# Side chain by side chain: a minibinder for a DUF317 protein

The target was the DUF317 domain-containing protein from Kitasatospora.

Target sequence: MVDTETASPLSHDAHYLVTTAGLYGWHIERQPNGPVRLTRPGWILALTFHPHGAFRHGRALGPAVEDEDVSLGEVLEILEQCGRPALPR

Starting minibinder: GEFIFSIDSESAGNYELSAEIYDNGEVVQSISFNALFSSEEIRSALSALKSGKISESSSYILRYRFRFKRYLKRLSERNPEKDFRIEIRARKQ

Modelled complex:
């Protein structure tokens, strides 16, 4: 018996991050075991989550960044500042 | 630009959260996903919207509202000649 009713603010971190990444033009790769890789030219963000969906750990590689640990807040900052609003034209 | 955010139910369950960004009446960007929310999360979000005391941490639904408002601001800053509008809906499935 699996509990499918456990929804809390922390269980939605993956959706929150993926949604933000999509808004700012990041490419999103979801891996079968749950990790998420967000990429743009010169950037790779490798993100992992606890089984219940809360953010667990992030690694960042960028133009001046050589594989650093990043918090949830730092990931969001990178997505917004180093991304570009995705405007179709 | 205009910012519209609405939630169509007070009950727990699966919701479709959708956002549509308009440029001069035409949809130029669309995103949606489904998520499970408790009735407490929904009622907390509705209460915050009614009172006008909205913070990013008050509920997960309101976190989306906050980020989309920031997105609209940045979109407008990069395209000052355009008049963008965002509509976000949380619809109970």
């Amino acid at each position: 018996m699996v509990d499918t009713e456990t929804a809390s603010p922390l269980s939605h971190d993956a959706h929150y991050l993926v949604t933000t990444a999509g808004l700012y033009g990041w490419h999103i790769e979801r891996q079968p075991n749950g990790p998420v890789r967000l990429t743009r030219p010169g950037w790779i963000l490798a993100l992992t989550f606890h089984p219940h969906g809360a953010f667990r750990h992030g690694r960042a590689l960028g133009p001046a960044v050589e594989d650093e640990d990043v918090s949830l807040g730092e990931v969001l900052e990178i997505l917004e500042q180093c991304g570009r609003p995705a405007l179709p034209r | 630009g205009e910012f519209i955010f609405s939630i169509d139910s007070e009950s727990a369950g699966n919701y479709e959260l959708s956002a549509e960004i308009y440029d001069n009446g035409e949809v130029v960007q669309s995103i949606s996903f489904n998520a499970l929310f408790s009735s407490e999360e929904i009622r907390s979000a509705l209460s915050a919207l009614k009172s006008g005391k909205i913070s990013e941490s008050s509920s997960y639904i309101l976190r989306y509202r906050f980020r989309f408002k920031r997105y609209l601001k940045r979109l407008s800053e990069r395209n000052p000649e355009k008049d963008f509008r965002i509509e976000i809906r949380a619809r109970k499935q």

All structures and outcomes here came from computational prediction, and none was confirmed by experiment.

## The surface facing target H12 to T19

The first step, Y64F in the binder's second helix, came out ahead of the starting design in the prediction. Y64 had rested against target H15, Y16 and T19, whereas phenylalanine, which lacks the hydroxyl, only grazed Y16. Elsewhere, binder Q29 reached target P88, but binder F33 and Y71 each lost contact with part of the target. These shifts did not readily explain the gain. The variant became the reference, the best design so far and the basis for further changes.

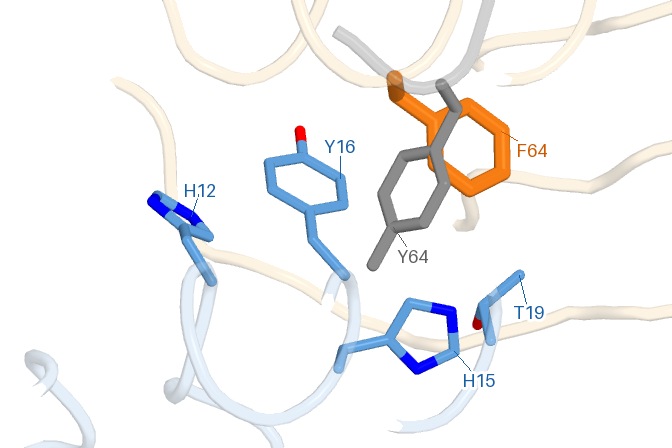
Y64F beside target H12, H15, Y16 and T19, with the old side chain in gray, the new one in orange and target residues in blue. Here and below, any dashes link polar atoms that lie close in one sampled model; the text follows the consensus of the predictions, so the two can differ.

L36E, on the binder's third strand, was predicted to be neutral. Leucine and glutamate both only brushed target H12, which probably left little to gain or lose by exchanging a hydrophobic side chain for a charged one. The reference kept L36.

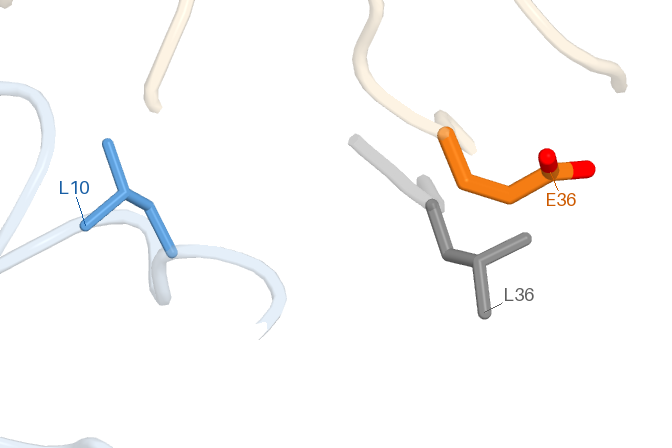
L36E, shown with target L10.

## The middle of the binder's second helix

With Y71I, the modelled interface deteriorated sharply. Binder Y71 had lain against target L23, Y24 and P85 and formed a hydrogen bond to the backbone of A86. The variant could not be placed on the target with confidence, so its contacts were unknown. A short, branched side chain without a hydroxyl would plausibly struggle to do the same work. Y71 stayed.

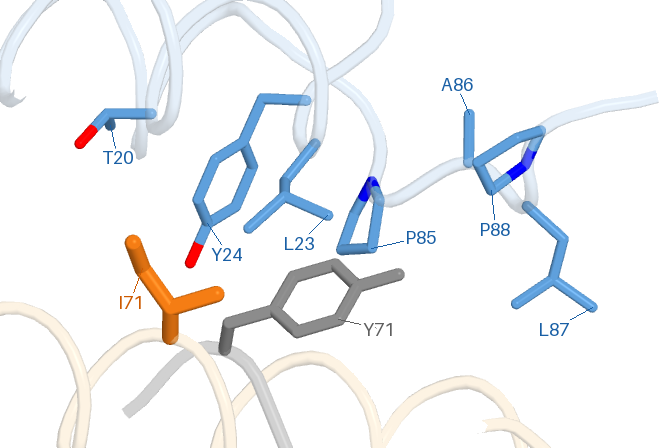
Y71I among target residues including L23, Y24, P85 and A86.

R63I, about two turns earlier in the helix, was predicted to be highly damaging and was dropped. The arginine had leaned on target Y16, and again the variant had no reliable placement. Arginine's long, flat-tipped side chain suits an aromatic neighbor, and isoleucine is less favorable in a helix, but the contacts could not establish whether either effect was responsible.

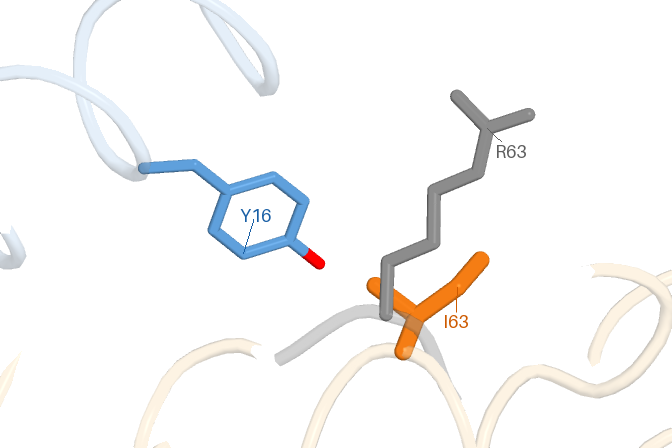
R63I near target Y16, with the variant superimposed on the earlier design's pose.

## The third strand opposite target H15, T19 and L23

The next step combined I31Y on the strand with F64Y, a return to the original helix residue, and the pair was predicted to bind far better. Binder I31 had touched target T19, while the larger Y31 also reached L23. The restored Y64 settled against target T19, and binder Q29 lost its contact with target P88.

Both changes entered the reference. This design differed from the start only by I31Y, yet outranked a variant that had already beaten the start, so Y31 was favorable in its own right. Its ring probably helped by covering more of the target helix's nonpolar surface. Y31 was never tested alongside F64.

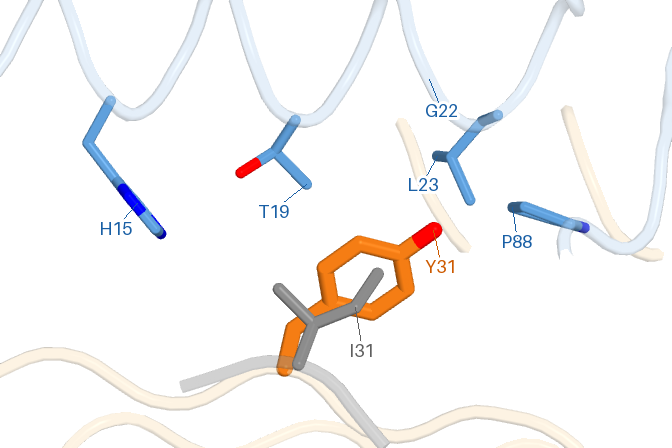
I31Y with target H15, T19, G22, L23 and P88.

F33E, further along the strand, came out far behind in the prediction. Glutamate still touched target H15, as phenylalanine had. However, binder A35 lost contact with target H12, and binder R67 moved from target L76 toward T20, switching its hydrogen bond from the side chain of Y16 to the backbone. A likely cost was placing a charge that prefers water where a ring had been. The reference retained F33.

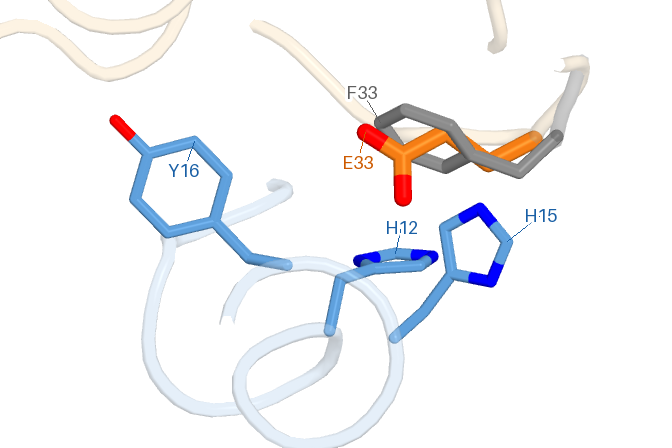
F33E next to target H12, H15 and Y16.

## Around the target's C-terminal loop

L75Y, late in the binder's second helix, was predicted to bind worse. Leucine had sat against target P85 and L87, and tyrosine kept those partners while adding A86. Farther away, binder Y31 lost target L23 and binder Y60 lost target Y16. The bulkier ring may have nudged the binder out of position, gaining local contact at the expense of the overall fit. The change was discarded.

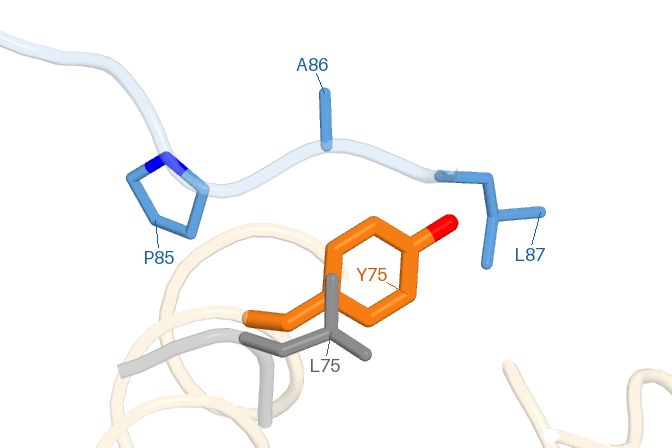
L75Y alongside target P85, A86 and L87.

At the end of that helix, R78E improved the modelled interface. Binder R78 had pressed against target R84, bringing positive charges together. Glutamate formed a salt bridge with R84 and preserved the contact with target P85, while the backbone of binder Y71 gained a hydrogen bond to target Y24. Replacing repulsion with attraction was the simplest explanation, and E78 joined the reference.

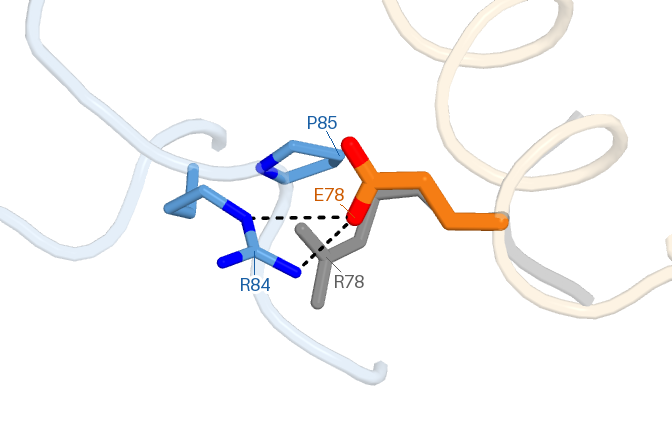
R78E with target R84 and P85.

Q29M, on the third strand, was predicted to be deleterious. Both side chains lay against target P88, although binder I21 lost its own contact with that proline in the variant. Beyond this the contacts offered little explanation, and the more hydrophobic residue found no new partner. Q29 remained.

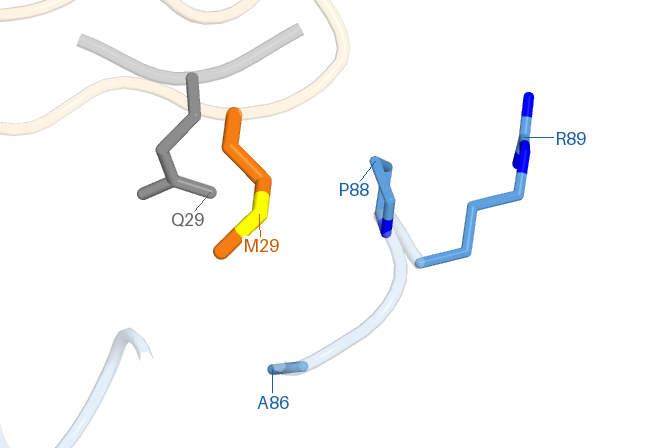
Q29M near target A86, P88 and R89.

In the loop after the binder's second helix, N79V was predicted to be tolerated, with no clear gain. Neither residue did more than skim target L87, suggesting a position at the fringe of the interface. Binder V28 picked up target R89 while binder L75 lost target P85, and the reference was left as it was.

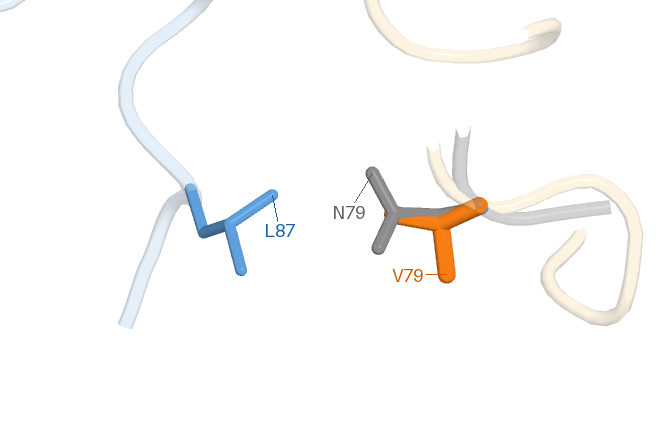
N79V beside target L87.

The modelled interface deteriorated with R74E, a turn before E78 in the helix. Binder R74 had touched target Y24 and P85 and donated hydrogen bonds to the backbone of E80 and G83. Glutamate touched and hydrogen-bonded to Y24 but lost the rest. Backbone carbonyls need a donor, which a carboxylate cannot supply, and this may be why the swap that helped at position 78 hurt here. R74 was kept.

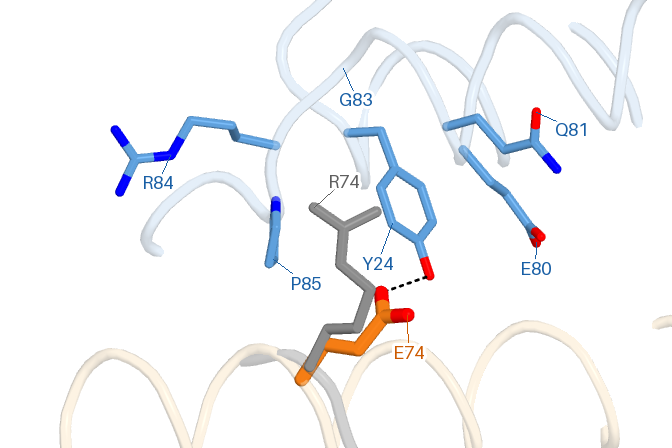
R74E among target residues including Y24, E80, G83 and P85.

## Along the target helix from H12 to Y24

L36N, on the third strand, came out level with the reference in the prediction and was not adopted. Asparagine made only glancing contact with target V2 and H12, much as leucine had with H12. With hydrophobic, acidic and neutral polar residues all faring alike, position 36 appeared to contribute little.

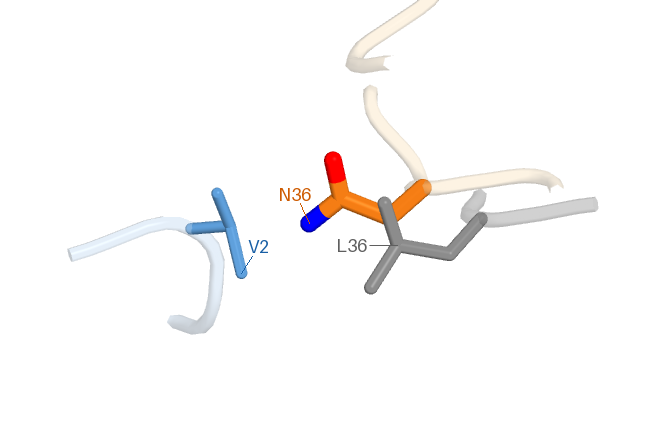
L36N, shown with target V2.

Y71I was then tried on the reference carrying Y31 and E78, and was predicted to bind far worse. This time the contacts could be read. Isoleucine still touched target L23, Y24 and P85, but the hydrogen bonds to Y24 and the backbone of A86 were gone. The salt bridge from binder E78 to target R84 also disappeared, and binder I21 and F84 lost target P88. The tyrosine, which was retained, seemed to secure the target loop in a way that hydrophobic contact alone could not.

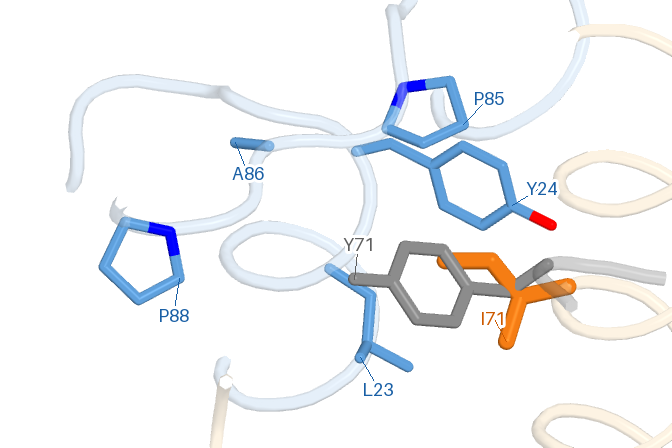
Y71I with target L23, Y24, P85, A86 and P88.

Another step paired F33L on the strand with R67Q in the second helix, and together they were predicted to be neutral. Leucine made only faint contact with target H15, which binder N34 now touched. Glutamine gave up arginine's salt bridges to target E77 and E80 and its contact with L76. Instead it lay against target Y16 and L23 and hydrogen-bonded to T20 and the backbone of Y16. Gains may have offset losses, but neither change was tested alone, and neither was carried forward.

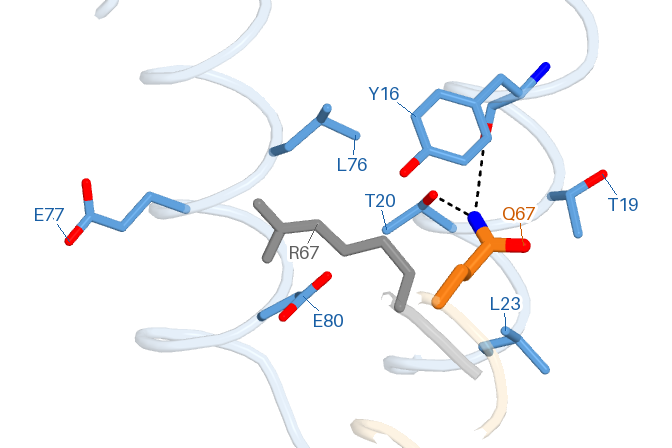
R67Q amid target residues including Y16, T20, L23, E77 and E80.

## The third strand opposite target L10 to H15

F33Y was predicted to be advantageous. The ring stayed against target H15 and now also touched H12, while the residue formed hydrogen bonds to the H12 side chain and the backbone of L10 and H12. Binder Y60 also gained a hydrogen bond to the backbone of target Y16. The start of a helix often leaves backbone groups without partners, and the added hydroxyl appeared well placed to meet them. Y33 became part of the reference.

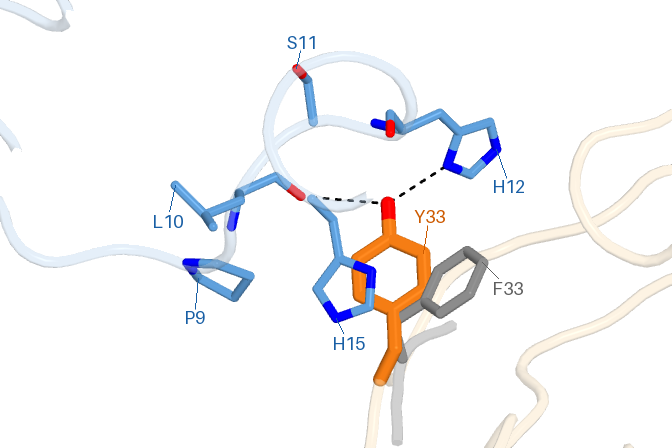
F33Y with target P9, L10, S11, H12 and H15.

At the same position, Y33I came out behind in the prediction and was set aside. Isoleucine still touched target H15 but lost the contact with H12 and all of tyrosine's hydrogen bonds. This supported the idea that tyrosine's advantage lay in its reach and polar tip.

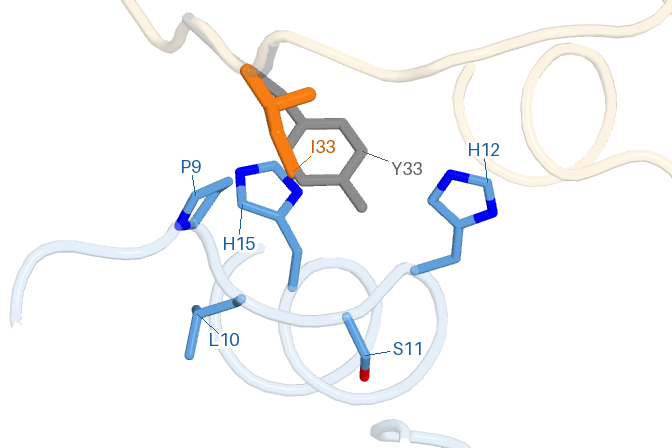
Y33I beside target residues P9 to H12 and H15.

## The whole interface

The best design overall carried I31Y, F33Y and R78E. It was predicted to bind far better than the start, and its interface was modelled with confidence.

Final sequence: GEFIFSIDSESAGNYELSAEIYDNGEVVQSYSYNALFSSEEIRSALSALKSGKISESSSYILRYRFRFKRYLKRLSEENPEKDFRIEIRARKQ

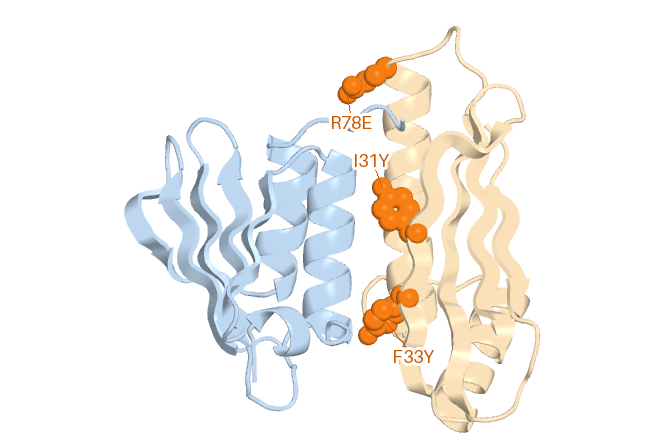
The final complex, with the target in pale blue, the binder in pale orange and the side chains that differ from the start as orange spheres.

## What this target wants from a binder

The predictions favored tyrosines along the target helix running from H12 to Y24. Binder Y33 hydrogen-bonded at its start, Y31 covered T19 and L23, and Y71 linked its far end to the target's C-terminal loop. At positions 33 and 71, a ring with a hydroxyl was preferred to isoleucine, even where isoleucine kept some or all of the same neighbors.

The preferred charge depended on the local partner. The models favored glutamate at binder position 78, opposite target R84, but arginine at 74, where it could donate to the target backbone, and at 63, beside target Y16. Binder R67 and R70 formed salt bridges with target E80 in the final model, although R67 was replaceable as part of a paired change and R70 was never varied.

The predictions argued most strongly against isoleucine at binder positions 63 and 71 and glutamate at 33. They also preferred leucine to the bulkier tyrosine at 75, and glutamine to methionine at 29. Positions 36 and 79, at the rim, were indifferent to the changes tried and looked like the safest places to vary the binder without losing predicted affinity.